Student: What surface does this antibody Fv cover on its target, a bacterial VRR-NUC domain-containing protein?

Tutor: It covers a strand, the helices beside it, and loops rich in charged and polar side chains. The structures and outcomes we discuss are all model predictions, untested by experiment.

Student: Here are the sequences, numbered sequentially along each chain.

Target: MTPEGKVKKQVKKILDDIGAYHFSPMTAGFGRSGVPDIIACVKGKFIGIECKAGKNEPTLLQKHNMKLINQSGGLSIVVNESNIEALLTLVKEI

Starting design: VH: EVQLQQSGPELVKPGASVKMSCKASGYDFTYDLMNWVKQSHGKSLEWIGRIIVTVGGTFYNQKFKGKATLTVDKSSRTAHMELRSLTSADSALYFCVRAGLQGLQVMDYWGQGTTVTVSS VL: DILLTQSPAILSVSPGERVSFSCRASQSVRNFLHWYQQRTNGSPRLVIKYADTLESGIPSRFSGSGSGTDFTLSINSVESEDIADYYCQQDYGGIVTFGGGTKLEIK

The two are predicted to dock like this:
């Protein structure tokens, strides 16, 4: 399993443990580009979660989508190995 | 341009509390993950904890639980740290340090620091 | 907590010399190791992130290497403005710790 895949697995476990509805968008070339790796509904809140391994940064398109999510009243977070606890805190405190 | 402006020096007596501030400008404070760091006279750095601005959620270094309280006021773009039951061991320089929720969580910008001096 | 041990405590070099700073972690932090410069009376400033990535605005004479438990910050030709304390910091798993620092002096 890739390092990024391990991060995604940890994120999905956190979401499952709190009973959040979530899915991984798959566009097959027809949908919006640069969407977050995981979309979740947590206590009625739309959350975009971008999973990265190590020093990998979100692309400009991914940053643009996170901005659009925020402008619509949703939340977004970039998660790597250093901030899993930040995701846990965020979803608990919504 | 990013700025973190911290409140001025504090001279306080043992047993008192102090509350210091860190005002942010030049970036979107709402999606900040604000850290606090203590620097002692021996120049050692200790991480105190962090606060997620958008929800007010905190995570503390175990050593500082009960000593430090982190809060945020989104409307004034200001993070606060309160230290309670001060002793001479709390005399130090205290920094607020930015790390964003929407980028990699590297502490990439430090405030100028607030000096706390606890004297008997 | 992950202990970071920096050595030596003081490096004394002549201008133009190459200098290397050592940071050793008590367990693997993979590449979640960052380096900070702190000049006298200044705030720490990020120099290297993720072991080897130069922060924007930092001179190219600075470089970083290592992974796991052993990390090195290098300055390939020391200048007087590089006189400072240097700290390593890790954030693997979310808990943050710092090394004890290494002071760079010019002979």
């Amino acid at each position: 399993m890739t390092p990024e895949g391990k991060v995604k697995k940890q994120v999905k476990k956190i979401l499952d443990d709190i009973g959040a509805y979530h899915f991984s968008p798959m566009t097959a070339g027809f949908g919006r580009s640069g969407v977050p790796d995981i979309i979740a509904c947590v206590k009625g809140k739309f959350i975009g979660i971008e999973c990265k391994a190590g020093k990998n940064e979100p692309t400009l398109l991914q940053k643009h989508n996170m901005k659009l999510i925020n402008q619509s009243g949703g939340l977004s977070i970039v998660v790597n190995e250093s901030n899993i606890e930040a995701l846990l805190t965020l979803v608990k405190e919504i | 341009e990013v700025q973190l402006q911290q409140s001025g020096p504090e001279l306080v007596k043992p047993g008192a509390s102090v509350k210091m501030s860190c005002k942010a400008s030049g970036y979107d404070f709402t999606y900040d993950l604000m850290n606090w760091v203590k620097q002692s006279h021996g120049k050692s750095l200790e991480w105190i904890g962090r606060i997620i601005v958008t929800v007010g959620g905190t995570f503390y270094n175990q050593k500082f639980k009960g000593k430090a309280t982190l809060t945020v006021d989104k409307s004034s773009r200001t993070a606060h740290m309160e230290l309670r039951s001060l002793t001479s061991a709390d005399s130090a320089l205290y920094f607020c340090v930015r790390a964003g929720l929407q980028g990699l969580q590297v502490m990439d910008y430090w405030g100028q620091g607030t000096t706390v001096t606890v004297s008997s | 907590d992950i202990l970071l041990t920096q050595s030596p405590a003081i490096l004394s070099v002549s201008p133009g010399e190459r200098v290397s700073f050592s940071c050793r972690a008590s367990q693997s932090v993979r590449n979640f190791l960052h380096w900070y410069q702190q000049r006298t009376n200044g705030s720490p400033r990020l120099v290297i992130k993720y072991a080897d990535t130069l922060e924007s605005g930092i001179p190219s004479r600075f470089s970083g290497s290592g992974s796991g438990t052993d990390f090195t910050l290098s300055i390939n030709s020391v200048e007087s403005e590089d006189i400072a304390d240097y700290y390593c910091q890790q954030d693997y798993g979310g808990i943050v710790t710092f090394g004890g620092g290494t002071k760079l002096e010019i002979k």

Does VH Val106 to Ile improve binding?

Tutor: Yes, it is a predicted improvement, and it carries forward. I label binder residues VH or VL, so unlabelled ones are the target's. Neither side chain at this CDR-H3 position makes steady contact, but VH Thr54 now packs against Leu75. The extra methyl group may help indirectly by settling the loops.

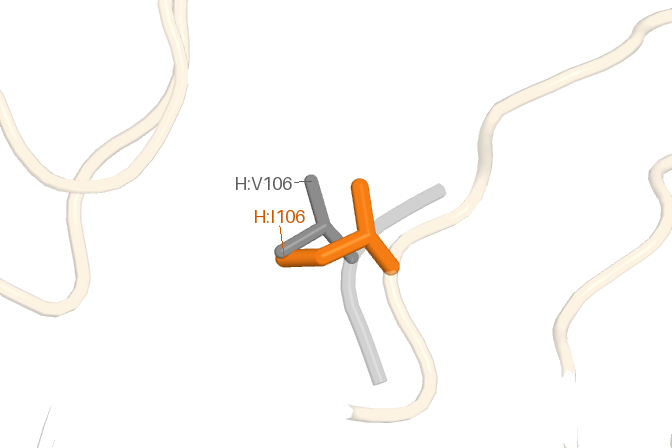
VH Val106 to Ile has no target residue near enough to draw; close-ups show old side chains in gray, new ones in orange and target residues in blue. Only one of the repeated predictions is pictured each time, with dashes for its possible hydrogen bonds; the description keeps to bonds found in a majority of the models.

Student: With VL Thr53 to Leu and VL Gly94 to Asp, is the candidate stronger or weaker than the best design so far?

Tutor: Much weaker, by prediction, with no reliable placement on the target. Leucine cannot make the hydrogen bond from VL Thr53 to Lys55. VL Gly94 bonds backbone to backbone with Ser82, and aspartate there would bring bulk and negative charge near Glu85. Either change could be responsible.

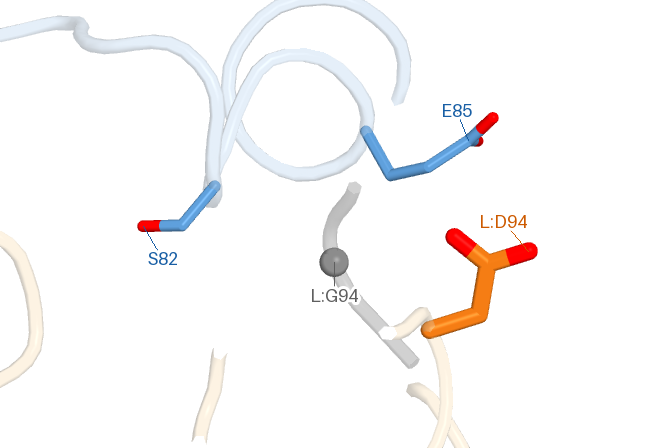
VL Gly94 to Asp is shown with the target's Ser82 and Glu85.

Student: What happens with VH Gly57 to Ser?

Tutor: Predicted binding deteriorates sharply, and the model finds no convincing arrangement. This CDR-H2 glycine only grazes Thr89 and Glu93, so lost contacts explain little. The loop may need a backbone shape that glycine adopts most easily.

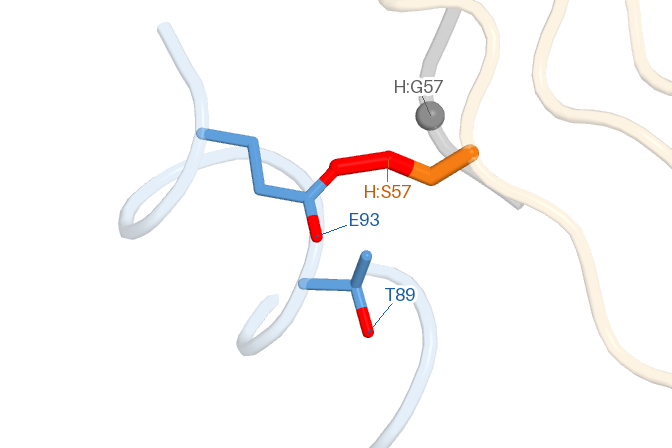
VH Gly57 to Ser is shown with the target's Thr89 and Glu93.

Student: Give a verdict on VH Arg50 to His with VH Gln105 to Pro: tighter, looser or the same?

Tutor: Tighter in the model, so both carry forward. VH Arg50 only brushes Glu85 at this stage, and histidine only brushes Ala86. VH Gln105 hydrogen-bonds to Asn83 and the Val78 backbone, whereas proline rests against Asn80 and Asn83. VH Gln102 also loses its packing on Met66. A stiffer CDR-H3 may repay the lost bonds, though the two changes are not separated.

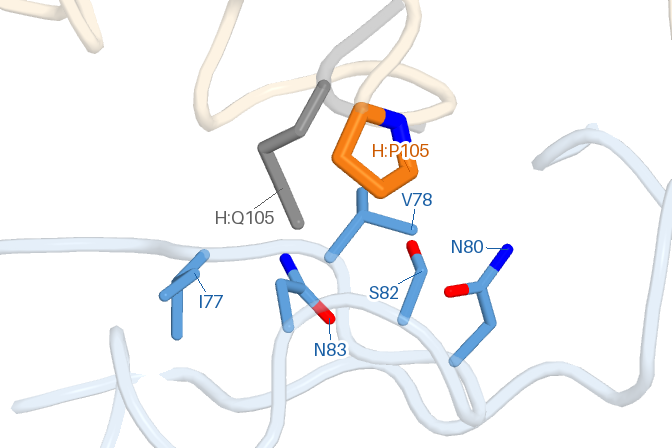
VH Gln105 to Pro is shown with the target's Val78, Asn80 and Asn83.

Student: I need a binder at least as good as the best design so far. Does VH Gln102 to Asn with VH Leu104 to Gln clear that bar?

Tutor: No, it is predicted to fall short. VH Gln102 hydrogen-bonds to Asn70 and Ser76, and the shorter asparagine keeps only Ser76. VH Leu104 lies across Lys55, Asn56 and Glu57; glutamine keeps Glu57 and bonds to the Lys55 backbone, but covers less of that loop. Either loss might matter.

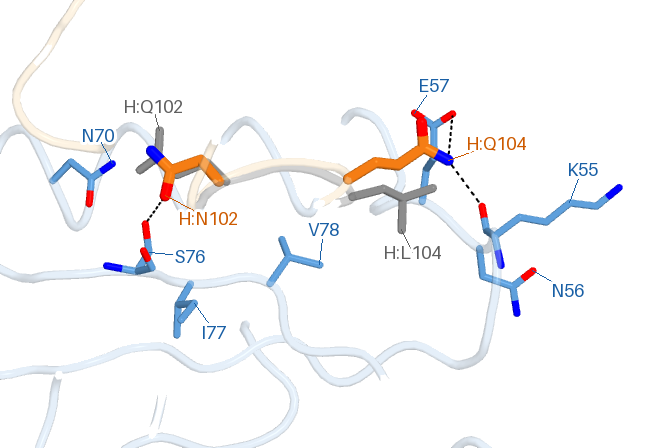
VH Gln102 to Asn and VH Leu104 to Gln are shown with the target's Lys55, Asn56, Glu57, Asn70 and Ser76.

Student: Is it an improvement to combine VH Leu104 to His, VL Arg30 to His and VL Phe32 to Lys?

Tutor: No, the model predicts a regression. VH His104 bonds to Glu57 but leaves Lys55 and Asn56. VL His30 drops arginine's salt bridge to Glu81. VL Lys32 makes its own bridge to Glu81 and bonds to the Gly54 backbone, yet lacks the ring that spreads over Gly54 and Asn80 through Ser82. Polar bonds, including one from VL Asp91 to Ser82, apparently fail to replace broad packing.

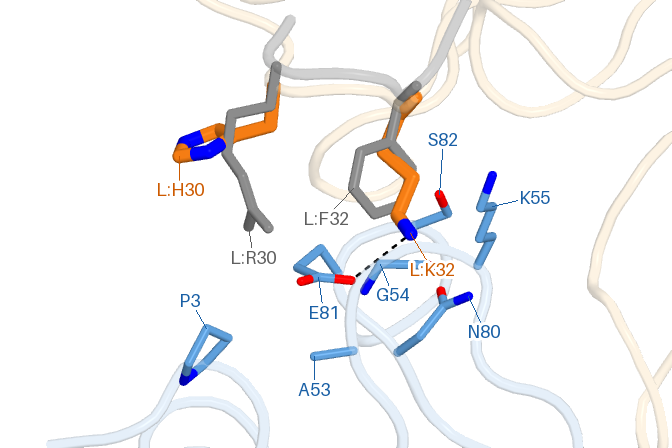
VL Phe32 to Lys and VL Arg30 to His are shown with the target's Gly54, Asn80, Glu81 and Ser82.

Student: Stronger or weaker with VH Leu101 to Phe, VH Gly103 to Ser and VH Pro105 to Phe?

Tutor: Far weaker in the prediction, which yields no trustworthy complex. VH Leu101 packs against Ile77 and pairs its backbone with Val78, VH Gly103 skims Val78, and VH Pro105 meets Asn80 and Asn83. Enlarging all three probably crowds CDR-H3 where it meets the strand.

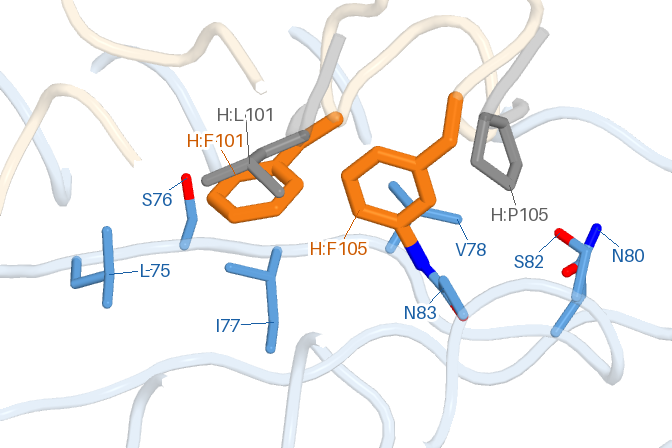
VH Pro105 to Phe and VH Leu101 to Phe are shown with the target's Ile77, Val78, Asn80 and Asn83.

Student: What becomes of binding with VH Ile52 to Arg and VH Leu104 to Ser?

Tutor: It is expected to deteriorate badly, and the binder's position becomes uncertain. VH Ile52 sits on Ala86, Thr89 and Leu90, a largely nonpolar helix face that would poorly accommodate a charge. Serine is probably too small to span Lys55 through Glu57 as VH Leu104 does.

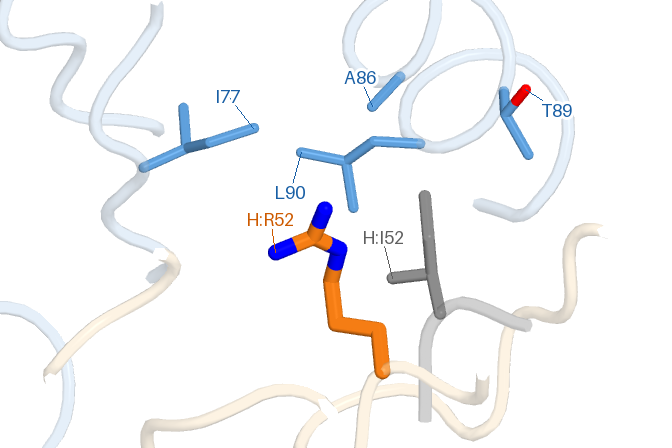
VH Ile52 to Arg is shown with the target's Ile77, Ala86, Thr89 and Leu90.

Student: What is the verdict on VH His50 to Arg, VH Gln102 to Asn and VL Asn31 to Asp?

Tutor: Tighter, as computed, and all three carry forward. The restored VH Arg50 forms a salt bridge with Glu85, where histidine offered only a glancing touch on Ala86. VH Asn102 keeps a bond to Asn70 this time and bonds to the Ser76 backbone, so its fit seems to depend on context. VL Asn31 grazes Gly54 and Lys55, while aspartate makes no lasting contact. The salt bridge is a plausible contributor, but is not isolated.

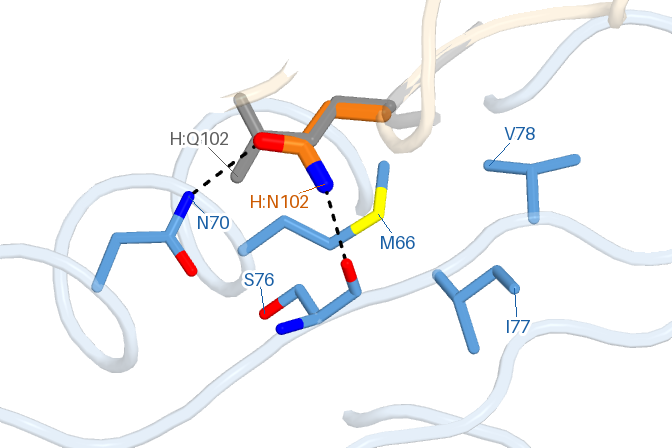
VH Gln102 to Asn is shown with the target's Asn70 and Ser76.

Student: Does a candidate with VH Asn102 to Met, VH Leu104 to Ala and VL Gly93 to Ser at least match the best design so far?

Tutor: No, its predicted binding falls far short. Methionine trades the bonds to Asn70 and Ser76 for packing on Met66 and Lys67. Alanine reaches only Glu57, and VL Ser93 loses glycine's backbone bond to Glu81. A new bond from VH Tyr31 to the Asn70 backbone seems small compensation.

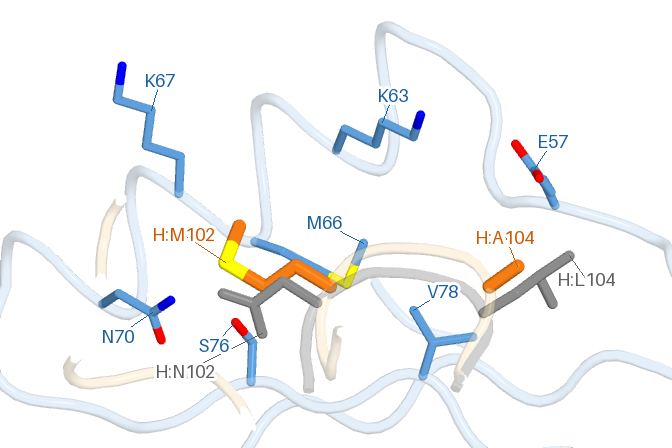
VH Asn102 to Met and VH Leu104 to Ala are shown with the target's Glu57, Met66, Lys67, Asn70 and Ser76.

Student: Do VH Gly57 to Arg, VH Phe59 to Arg and VH Leu101 to Met improve binding?

Tutor: No, they give a predicted regression. The arginines form salt bridges, VH Arg57 with Glu93 and VH Arg59 with Glu85, which the phenylalanine merely leans on. Methionine keeps leucine's strand contacts and adds Leu87. However, VH Ile52 leaves Leu90, VH Thr54 shifts from Leu75 to Leu90, and VH Tyr31 replaces VH Asn102 in bonding to Asn70. That rearrangement may cost more than the bridges return.

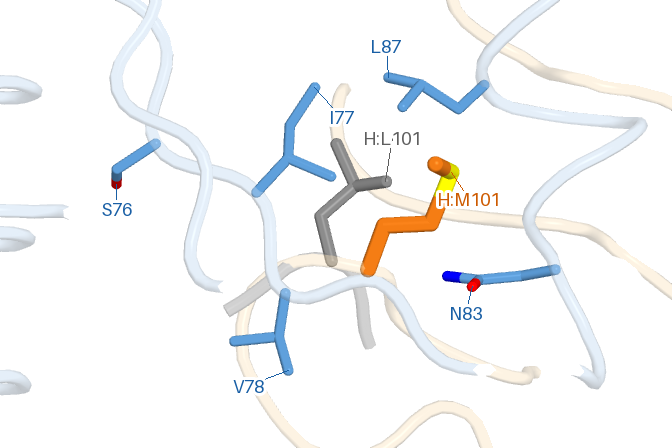
VH Leu101 to Met is shown with the target's Ile77, Val78 and Leu87.

Student: Do VH Tyr31 to Glu and VH Thr54 to Val make a stronger or weaker binder?

Tutor: A stronger one, the model predicts, and both carry forward. In CDR-H1, tyrosine's packing on Asn70 gives way to a glutamate salt bridge with Lys67. Valine keeps threonine's contact with Leu75 while replacing a hydroxyl with a methyl, which should suit that nonpolar neighbour. Either or both could help.

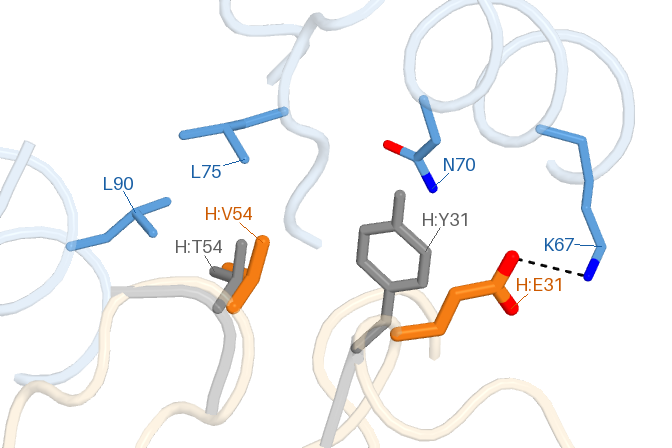
VH Tyr31 to Glu and VH Thr54 to Val are shown with the target's Lys67, Asn70 and Leu75.

Student: What happens with VH Pro105 to Gly and VL Tyr92 to Gly?

Tutor: Modelled binding drops steeply. Neither glycine holds the target, so proline's packing on Asn80 and Asn83 and tyrosine's on Glu81 disappear. VH Asn102 loses its bonds to Asn70 and the Ser76 backbone, though it bonds to Ser76 another way. Despite new contacts with Asn70 and Ile94 elsewhere, both CDR3 loops probably become too flexible and cover too little.

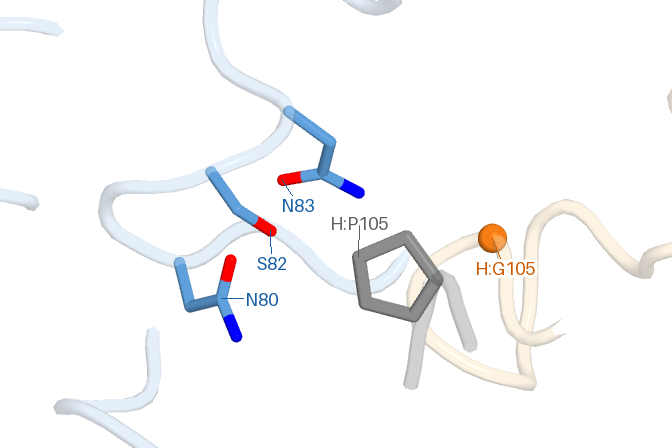
VH Pro105 to Gly is shown with the target's Asn80, Ser82 and Asn83.

Student: Tighter, looser or the same for VH Glu31 to Phe, VH Asp32 to Ser and VL Asp91 to Asn?

Tutor: About the same by prediction, so none is kept. Phenylalanine exchanges the Lys67 salt bridge for packing on Asn70. Neither residue at VH position 32 holds the target, and VL Asn91 touches Ser82 more lightly than aspartate does. The Lys67 bridge therefore looks replaceable.

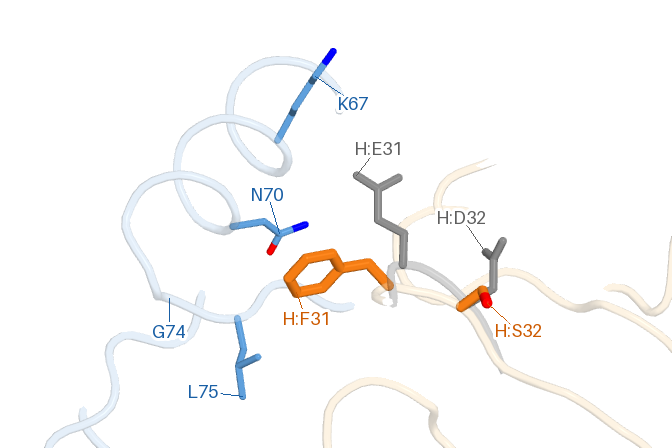
VH Glu31 to Phe and VH Asp32 to Ser are shown with the target's Lys67 and Asn70.

Student: Do VH Glu31 to Phe, VH Ala99 to Gln and VH Leu104 to Gln reach the standard of the best design so far?

Tutor: Yes, they roughly match it in the model, without replacing it. Phenylalanine again swaps Lys67 for Asn70, and VH Gln99 just reaches Asn83, where alanine has no steady contact. VH Gln104 again trades leucine's wider packing for Glu57 and a Lys55 backbone bond, while VL Thr53 loses its bond to Lys55. Glutamine can thus be tolerated at VH position 104 in some settings.

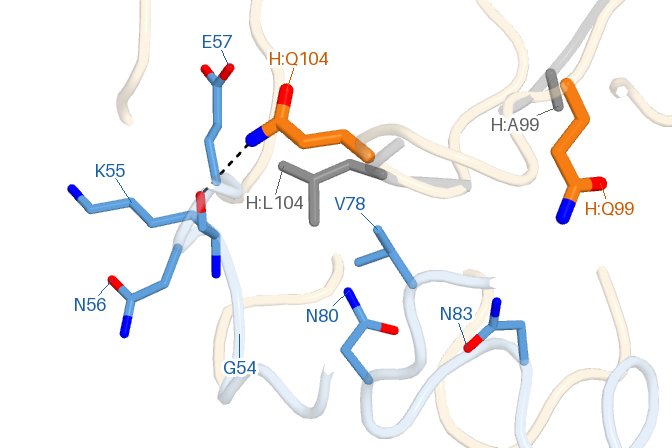
VH Leu104 to Gln and VH Ala99 to Gln are shown with the target's Lys55, Asn56, Glu57 and Asn83.

Student: Is VH Gly57 to Asn an improvement?

Tutor: No, it is a large predicted regression. Asparagine goes beyond glycine's light touch, bonding to the Thr89 backbone and packing on Glu93, but VH Val55 loses Glu93. Those contacts hardly explain so large a drop. Together with serine and arginine, it suggests that a side chain here disturbs CDR-H2.

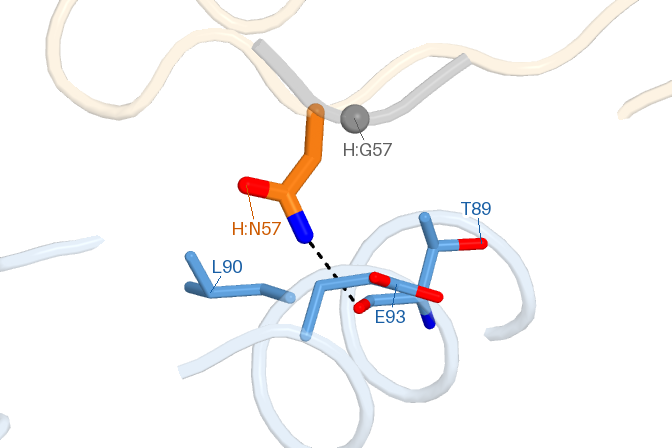
VH Gly57 to Asn is shown with the target's Thr89, Leu90 and Glu93.

Student: Stronger or weaker with VH Leu101 to Pro and VL Tyr92 to Lys?

Tutor: Much weaker, as modelled. Proline has no backbone NH to donate, and it leaves Ile77 and Val78 for Lys63. VH Asn102 takes over the Val78 pairing and meets Met66, abandoning Asn70 and Ser76, which suggests that the loop slips along the strand. VL Lys92 loses tyrosine's contact with Glu81 despite its complementary charge.

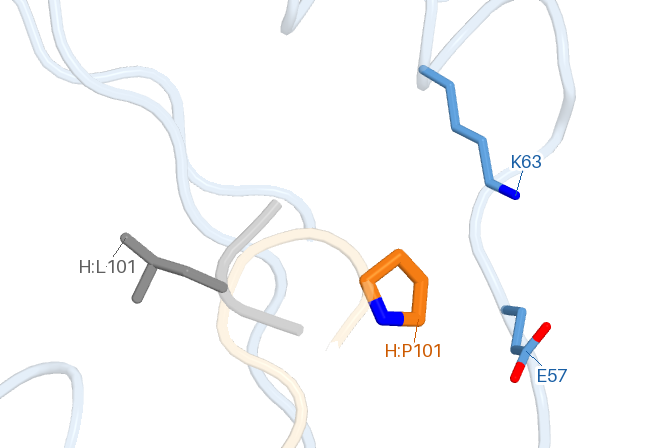
VH Leu101 to Pro is shown with the target's Glu57 and Lys63, with the old binder overlaid on the new pose.

Student: Which design is best overall?

Tutor: The one combining VH Tyr31 to Glu, VH Thr54 to Val, VH Gln102 to Asn, VH Gln105 to Pro, VH Val106 to Ile and VL Asn31 to Asp. It is predicted to bind far better than the start, with a confidently modelled interface.

Final design: VH: EVQLQQSGPELVKPGASVKMSCKASGYDFTEDLMNWVKQSHGKSLEWIGRIIVVVGGTFYNQKFKGKATLTVDKSSRTAHMELRSLTSADSALYFCVRAGLNGLPIMDYWGQGTTVTVSS VL: DILLTQSPAILSVSPGERVSFSCRASQSVRDFLHWYQQRTNGSPRLVIKYADTLESGIPSRFSGSGSGTDFTLSINSVESEDIADYYCQQDYGGIVTFGGGTKLEIK

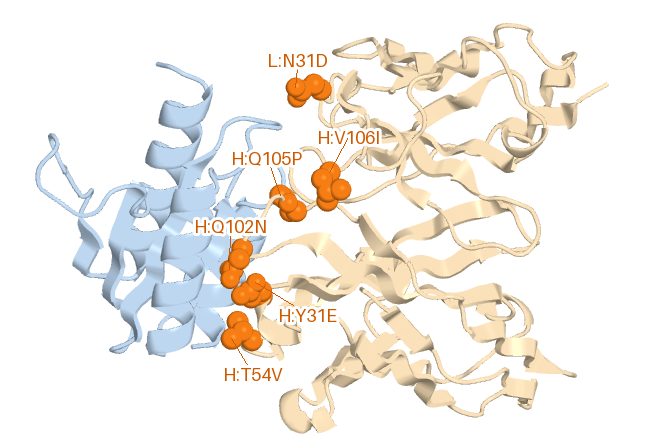
The final complex shows the target in pale blue, the binder in pale orange and the side chains that differ from the start as orange spheres.

Student: So what does this target want from a binder?

Tutor: The predictions favor a CDR-H3 that pairs with the strand: VH Leu101 against Ile77 and Val78, an amide at VH position 102 for Asn70 and Ser76, VH Leu104 across Lys55 through Glu57, and VH Pro105 against Asn80 and Asn83, followed by VH Ile106. In CDR-H2 they favor nonpolar VH Ile52, VH Val54 and VH Val55 over Leu75 and the helix around Leu90, with glycine at VH position 57.

The Glu81 loop suits aromatic VL Phe32 and VL Tyr92, with VL Gly93 and VL Gly94 letting the backbone come close. Around these, the favored design pairs VH Arg50 with Glu85, VL Arg30 with Glu81, VL Lys49 with Glu57 and VL Asp52 with Lys55, while VH position 31 accepts glutamate or an aromatic ring.

Though most changes come in groups, the predictions argue against replacing those glycines, crowding CDR-H3, breaking its backbone pairing, shrinking VH Leu104, or giving up broad packing for an extra salt bridge.